The target was FMN-dependent NADH:quinone oxidoreductase from Acidobacterium capsulatum.

Target sequence: MLTLLRLDSSPLETSVSRALTDEFVAAWKAAHPDGVVIVRDLTLAPPPPVDAVWIGACFTPPPQRTAEQNDRLALSDAFLEELERADEYAIGVAMHNFSIPAVLKLWIDQVVRVGRTFAYSDGRPQGLLQGKKATILAATGGVYSAGTPAEGMNFLDPYLKTVLGFLGVRDIQVVTAGGTSQLRNPDVDREAFLEPVLQRVRETAA

Starting binder sequence: GFLEELAKAEELLASVAGNEEAEFAIDKIRMGMYEDWQAYMKVFEENGENMTEEEKKEEQEKLDAKVEAKVEEIKEVAKEAKASQ

Here is the predicted structure of the unmutated complex.
């Protein structure tokens, strides 16, 4: 009955964010046996950067678009269909240079579209992705949580909350595995290190 | 077209940076330009398969006139803001 969009953006096989997202999806499916999961792994086919032709196509009425313009928008339109069809989003993200991975930013540029995911009404923007719920499954090498010295360097989940909120997604939960650089030490047991956060993921998905 | 007029509006908004009242006024008119464009797009979404080429041209001309008028309004706000500096 419910549909979950799984969005992956980490290039690594041993990715902590993928491990968190795997756990979320498994728990979500157990809680929703009739649920559907759409998988969008951005590392398999990275979105291209938007360009002037893409922008022009967005502002051209659909019946007037050329075949080339329709082709240029095809991936963006597919992303929008996924966002619109899904009831919930599970967004796996590892911190890259204090923020989101570049491939996730390329996806964001493809889906933030006036008249499709937000619109202007009465002189102000209004998000069009209503009734959606998002869970951000984040991994950071260091610790950037609230109340820590590095809190002000975190542009990962605050940025995602800003973009999603602008699009109308206000029910947003964040589960973060911080300090994952410790896993480079072979004496650290990965399963033991991750289990507390994996438990929080399972509880969030239920 | 619309993108060209929008670019003019954005340049004018940047030209009054630091003048909070002018920024707010220009930004509100600029958002109205997007509302004009959204209404234009909606006509095509609702009627596009049944529109003649003349009807499509008329809708484009209506949009152009509305957004060009809003750019002129923005120019007046920017002119007033610069005169008061």
């Amino acid at each position: 009955m419910l549909t979950l969009l799984r969005l992956d953006s980490s290039p690594l096989e041993t990715s902590v964010s993928r491990a968190l997202t795997d756990e979320f999806v498994a728990a979500w499916k157990a809680a929703h046996p009739d649920g559907v999961v759409i998988v969008r792994d951005l590392t398999l086919a990275p979105p291209p950067p938007v360009d002037a032709v893409w922008i022009g196509a967005c502002f051209t009425p659909p019946p007037q678009r050329t075949a080339e313009q329709n082709d240029r928008l095809a991936l963006s339109d597919a992303f929008l269909e996924e966002l619109e069809r899904a009831d919930e989003y599970a967004i796996g993200v590892a911190m890259h240079n204090f923020s989101i991975p570049a491939v996730l930013k390329l996806w964001i540029d493809q889906v933030v579209r006036v008249g499709r995911t937000f619109a202007y009404s009465d002189g102000r923007p209004q998000g069009l992705l209503q009734g959606k719920k998002a869970t951000i499954l984040a991994a950071t090498g260091g610790v950037y949580s609230a109340g820590t010295p590095a809190e002000g360097m975190n542009f990962l989940d605050p940025y995602l909350k800003t973009v999603l909120g602008f699009l109308g997604v206000r029910d947003i939960q964040v589960v973060t595995a911080g300090g994952t650089s410790q896993l480079r030490n072979p004496d650290v047991d990965r399963e033991a290190f991750l289990e507390p956060v994996l438990q929080r993921v399972r509880e969030t998905a239920a | 077209g619309f993108l060209e007029e929008l670019a003019k509006a954005e340049e004018l908004l940047a030209s009054v940076a630091g003048n909070e009242e002018a920024e707010f006024a220009i930004d509100k008119i600029r958002m109205g330009m997007y509302e004009d464009w959204q209404a234009y797009m909606k006509v095509f979404e609702e009627n596009g398969e049944n529109m003649t080429e003349e009807e499509k041209k008329e809708e484009q001309e209506k949009l152009d006139a509305k957004v060009e008028a809003k750019v002129e309004e923005i120019k007046e706000v920017a002119k007033e803001a610069k005169a008061s500096q």

All structures and effects of mutations were computed predictions, not measurements.

## Step 1

Four binder mutations were made: leucine 3 to methionine, methionine 31 to asparagine, tyrosine 34 to histidine and phenylalanine 44 to leucine. The original residues lay against target Ile55 and Phe59 (position 3), Tyr120, Gly123 and Pro125 (31), Phe59, Val114 and Tyr120 (34), and Pro61, Pro63 and Gln64 (44).

The variant was predicted to bind more weakly, so the starting design remained the template, the best design so far. No reliable binding mode emerged, possibly because nonpolar contact was reduced at several sites.

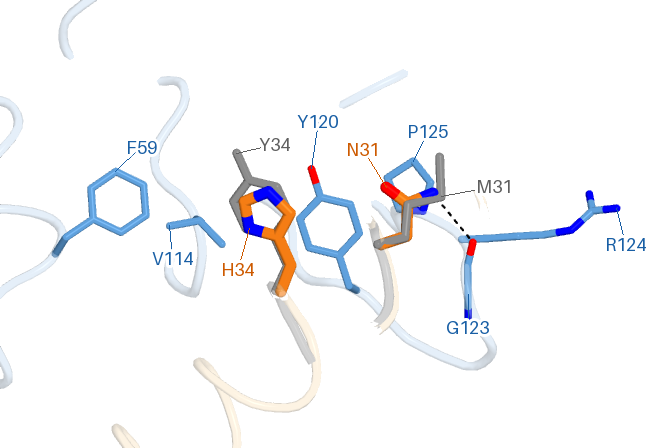
Binder methionine 31 to asparagine and tyrosine 34 to histidine (old side chains gray, new orange), with target Phe59, Val114 and Tyr120 (blue). Dashes in these pictures mark polar contacts in a single prediction; only those that persist from model to model count as bonds in the text.

## Step 2

This step changed binder leucine 3 to alanine, tyrosine 34 to phenylalanine, glutamine 38 to methionine and phenylalanine 44 to methionine. Gln38 had touched target Ala119 and Tyr120 and hydrogen-bonded to the latter's backbone; the others made the contacts described above.

Predicted binding was far weaker, and the binder could not be placed with confidence. Methionine cannot replace that hydrogen bond, which may have contributed.

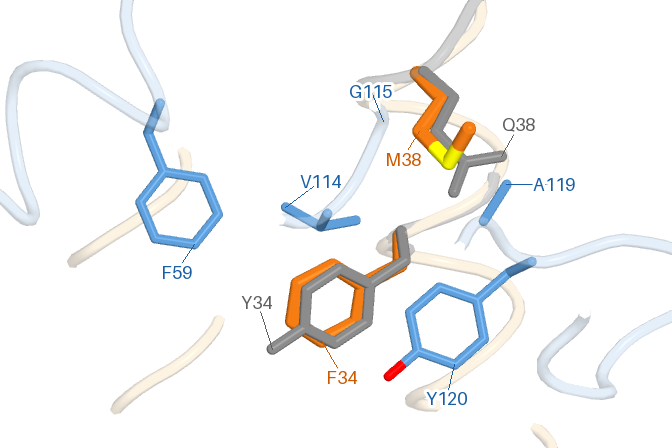
Binder glutamine 38 to methionine and tyrosine 34 to phenylalanine, with target Phe59, Ala119 and Tyr120.

## Step 3

In the binder's third helix, lysine 56, which grazed target Gln64, was mutated to methionine.

This design was predicted to bind slightly more tightly and became the template. Met56 rested against target Gln64, suggesting that an uncharged chain fitted this edge of the site better.

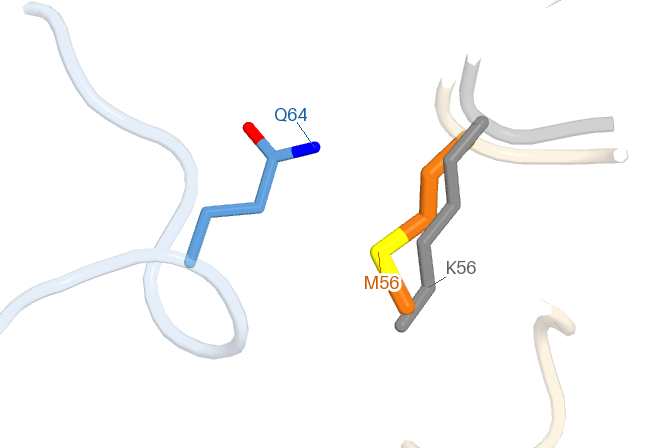
Binder lysine 56 to methionine, with target Gln64.

## Step 4

The binder's second helix received phenylalanine 24 to aspartate and tyrosine 34 to phenylalanine. Phe24 had no persistent target contact, whereas Tyr34 met target Phe59, Val114 and Tyr120.

Predicted binding was essentially unchanged, and the template was kept. Phe34 still touched target Phe59 and Tyr120, though not Val114, so the hydroxyl appeared dispensable.

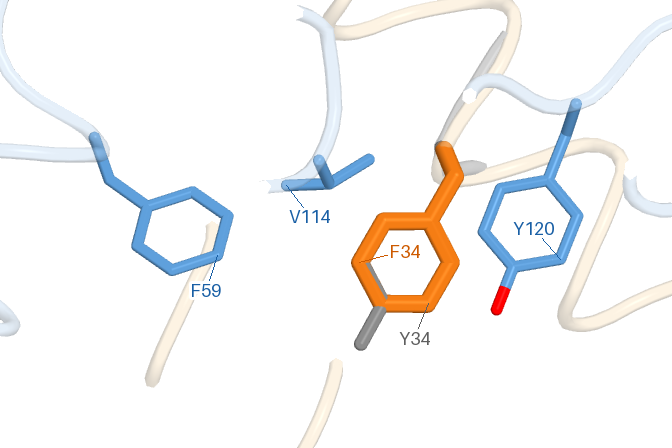
Binder tyrosine 34 to phenylalanine, with target Phe59, Val114 and Tyr120.

## Step 5

Binder glutamine 38, hydrogen-bonded to the backbone of target Tyr120, was mutated to tyrosine.

With this mutation alone, the design was predicted to bind far more weakly and had no dependable placement. The bulky ring probably could not reproduce the amide's fit against the target backbone.

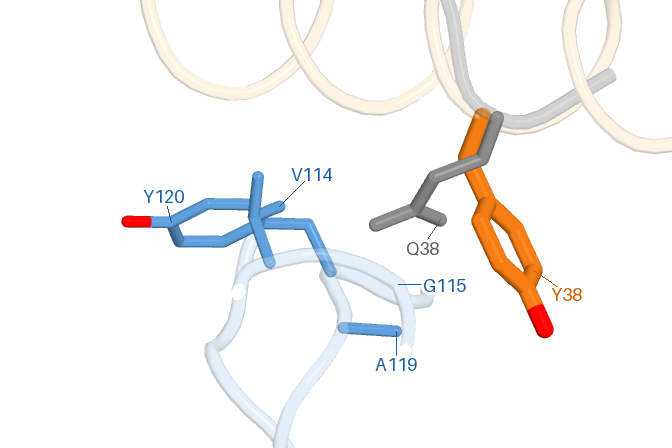
Binder glutamine 38 to tyrosine, with target Ala119 and Tyr120.

## Step 6

Binder methionine 31 to tyrosine was paired with methionine 41 to glutamine. Met31 had contacted target Tyr120, Gly123 and Pro125, and Met41 had covered target Thr60 and Pro61.

The pair greatly weakened predicted binding. Tyr31 kept those contacts and added target Arg124, but Gln41 only brushed target Pro62, and binder Trp37 lost target Val114. Lost nonpolar packing at position 41 was a plausible cause, although neither mutation was tested alone.

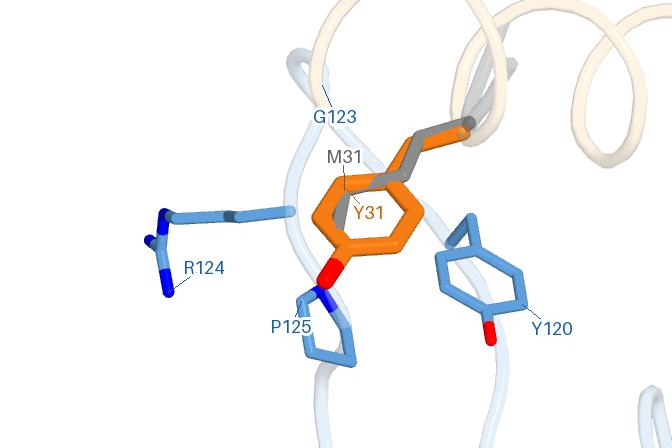
Binder methionine 31 to tyrosine, with target Tyr120, Gly123, Arg124 and Pro125.

## Step 7

Binder phenylalanine 44, which lay on target Pro61, Pro63 and Gln64, was mutated to tyrosine.

The variant was predicted to bind about as tightly as the template, which was retained. Tyr44 preserved the packing and hydrogen-bonded to target Gln64, while binder Glu35 lost its bond to the target Asp122 backbone, perhaps offsetting the gain.

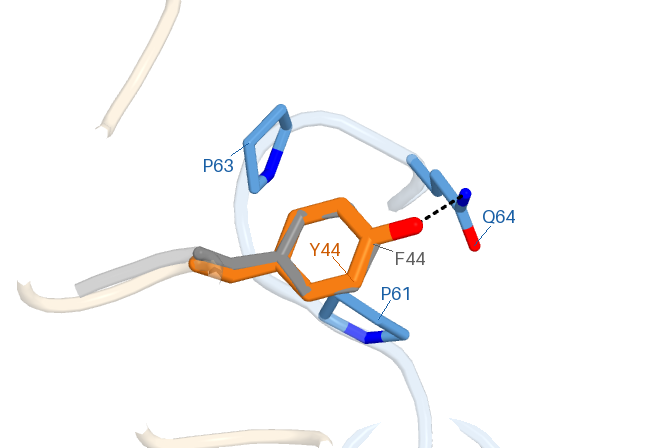
Binder phenylalanine 44 to tyrosine, with target Pro61, Pro63 and Gln64.

## Step 8

The binder mutations were lysine 28 to serine, tyrosine 34 to isoleucine, glutamine 38 to tyrosine and phenylalanine 44 to threonine. Lys28 had no regular partner; the others spanned the site from target Tyr120 to Pro63.

Far weaker binding was predicted, without a well-defined complex. Tyr38, already damaging alone, may have sufficed to explain this.

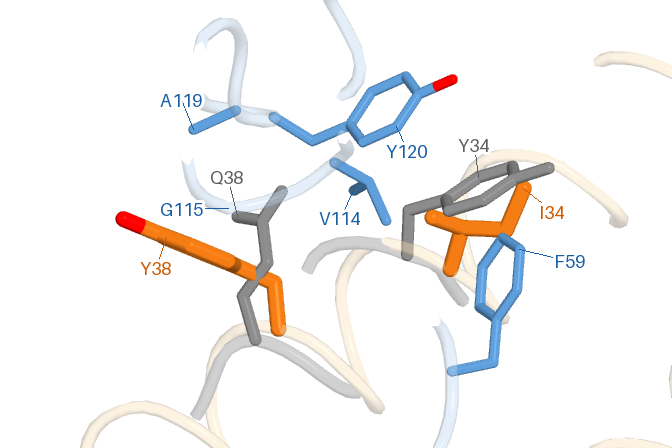
Binder glutamine 38 to tyrosine and tyrosine 34 to isoleucine, with target Phe59, Val114 and Tyr120.

## Step 9

This step changed binder aspartate 27 to methionine and glutamine 60 to aspartate. Neither original residue consistently reached the target.

Predicted to bind slightly more tightly, the variant became the template. Asp60, in the third helix, accepted a hydrogen bond from target Gln64, while Met27 made no lasting contact. The bond may have helped, but the two effects were not separated.

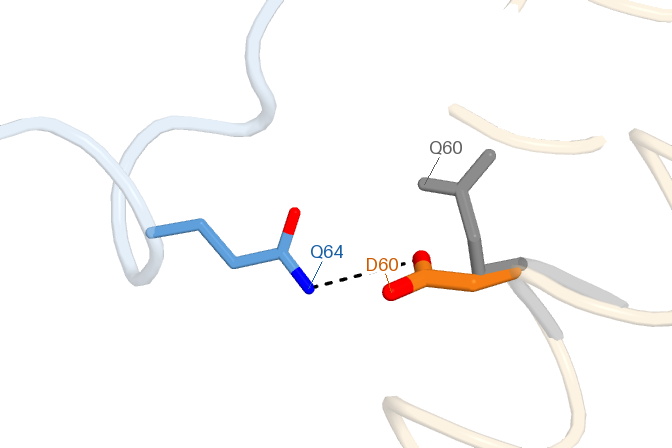
Binder glutamine 60 to aspartate, with target Gln64.

## Step 10

Binder tryptophan 37 to tyrosine was combined with aspartate 60 to serine. Trp37 had touched target Phe59 and Val114 and hydrogen-bonded to the Phe59 backbone; Asp60 had bonded to target Gln64.

The design was predicted to bind far more weakly. Tyr37 bonded to the backbones of target Cys58 and Phe59, but both it and binder Tyr34 lacked contact with target Val114, which binder Gln38 now touched. Ser60 and binder Tyr40 lacked the template's bonds to target Gln64. The new contacts apparently did not compensate.

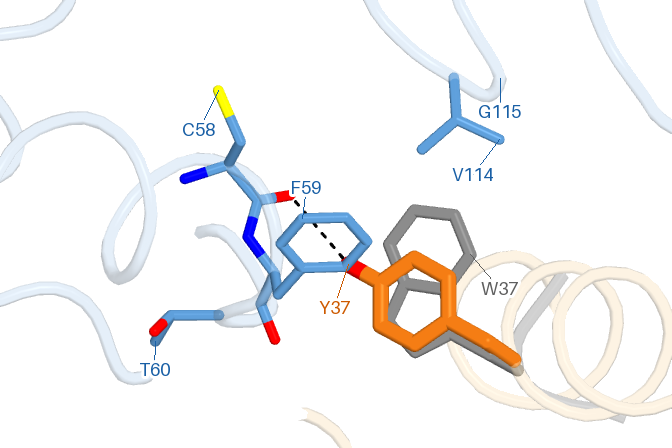
Binder tryptophan 37 to tyrosine, with target Cys58, Phe59 and Val114.

## Step 11

The binder received glutamate 35 to glutamine, tryptophan 37 to glutamate, phenylalanine 44 to leucine and methionine 56 to asparagine. Glu35 had hydrogen-bonded to the backbones of target Asp122 and Gly123. The two aromatics had covered target Phe59 and Pro61, and Met56 had skimmed target Pro63 and Gln64.

Predicted binding weakened sharply, leaving the binder's position uncertain. Placing a charge where tryptophan had met a nonpolar surface was one likely factor.

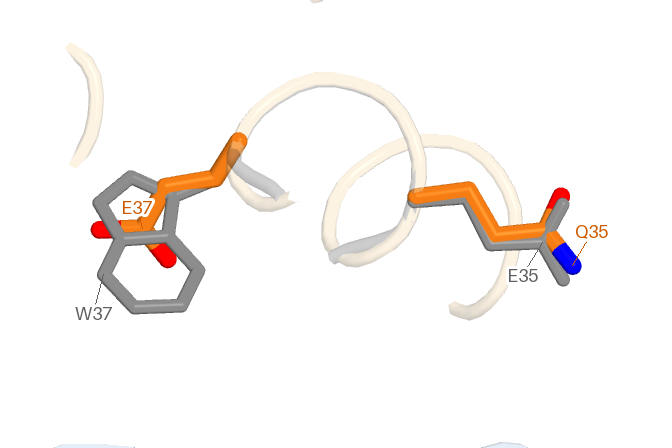
Binder glutamate 35 to glutamine and tryptophan 37 to glutamate, with the old binder superimposed on the new pose.

## Step 12

The binder mutations were leucine 3 to tyrosine, methionine 31 to asparagine, tryptophan 37 to valine and tyrosine 40 to phenylalanine. Leu3 and Trp37 had shared target Phe59, Met31 had met target Tyr120 and Gly123, and Tyr40 had touched target Pro61 and bonded to Gln64.

This combination was predicted to bind far more weakly, and no trustworthy arrangement was found. Removing the hydrogen-bonding groups at positions 37 and 40 may have contributed.

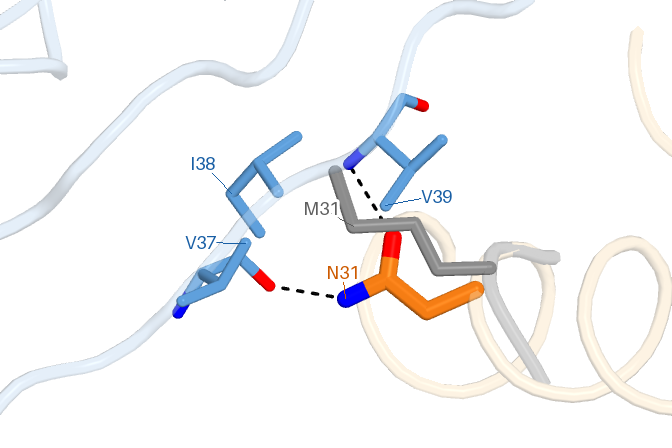
Binder methionine 31 to asparagine, with the old binder superimposed on the new pose, beside target Val37, Ile38 and Val39.

## Step 13

This step changed binder phenylalanine 24 to aspartate, methionine 31 to glycine, tyrosine 34 to phenylalanine and glutamate 53 to lysine. Only Met31 and Tyr34 had steadily engaged the target, both touching its Tyr120.

The variant was predicted to bind more tightly and became the template. Phe34 retained target Phe59, Val114 and Tyr120, Gly31 scarcely reached the target, and Asp24 and Lys53 had no stable partners. These contacts did not explain the gain. Asp24 and Phe34 had been neutral together in step 4, hinting at a role for Gly31 or Lys53, although the template differed.

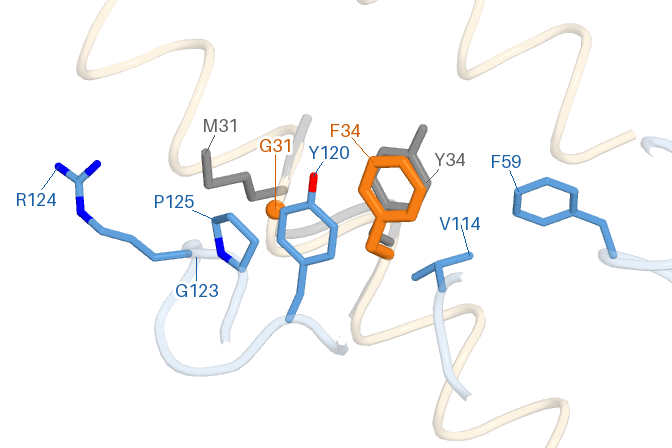
Binder tyrosine 34 to phenylalanine and methionine 31 to glycine, with target Phe59, Val114, Tyr120 and Gly123.

## Step 14

The binder received phenylalanine 2 to isoleucine, phenylalanine 34 to lysine, methionine 41 to tryptophan and aspartate 60 to asparagine. Both phenylalanines had touched target Phe59, Met41 had covered target Thr60 and Pro61, and Asp60 now only grazed target Gln64.

Binding was predicted to be far weaker. Lys34 hydrogen-bonded to target Tyr120 but lost Phe59 and Val114, while the other new residues kept or added contacts. Binder Glu35 also approached the like-charged target Asp122. Lost aromatic packing and charge repulsion were both plausible causes.

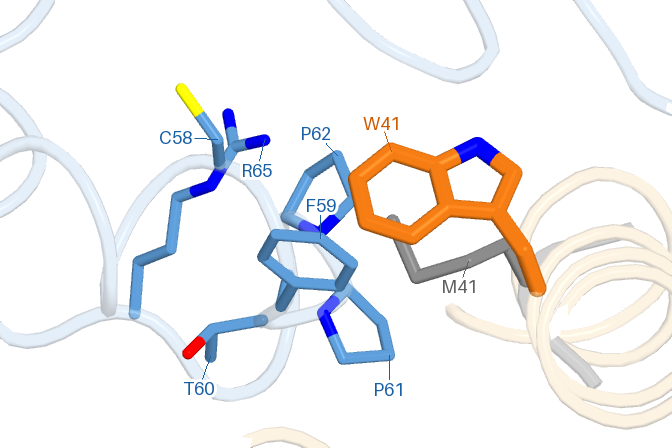
Binder methionine 41 to tryptophan, with target Thr60, Pro61 and Pro62.

## The resulting design

The best design came from step 13, carried the mutations of steps 3 and 9, and was predicted to bind far more tightly than the starting binder.

Final sequence: GFLEELAKAEELLASVAGNEEAEDAIMKIRGGMFEDWQAYMKVFEENGENMTKEEMKEEDEKLDAKVEAKVEEIKEVAKEAKASQ

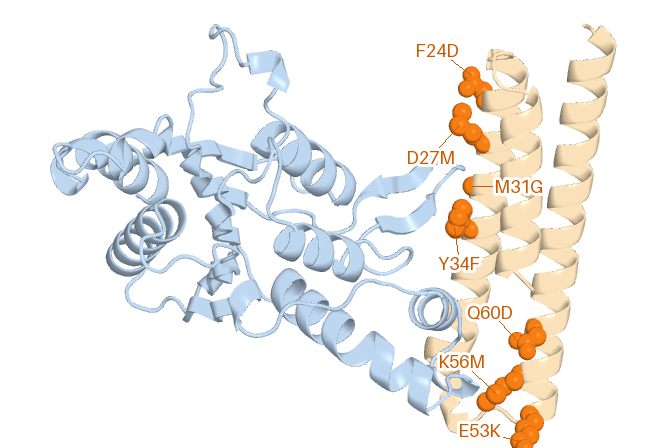
The final complex, with the target pale blue, the binder pale orange and side chains differing from the start as orange spheres.

The predictions favored an interface carried by the binder's second helix. Phenylalanine or tyrosine at 34 and tryptophan at 37 covered target Phe59 and Val114, with binder Phe2 and Leu3 also meeting Phe59. Binder Glu35 and Gln38 supplied polar groups for the target backbone at Tyr120, Asp122 and Gly123. Binder Tyr40, nonpolar Met41 and an aromatic ring at 44 lay around target Pro61, while position 31 did not need a side chain.

The predictions disfavored tyrosine at binder position 38, the only loss traced to a single mutation. They also disfavored combinations that replaced Trp37 or Met41, or put anything tested other than phenylalanine or tyrosine at 34 or 44, even when new hydrogen bonds formed.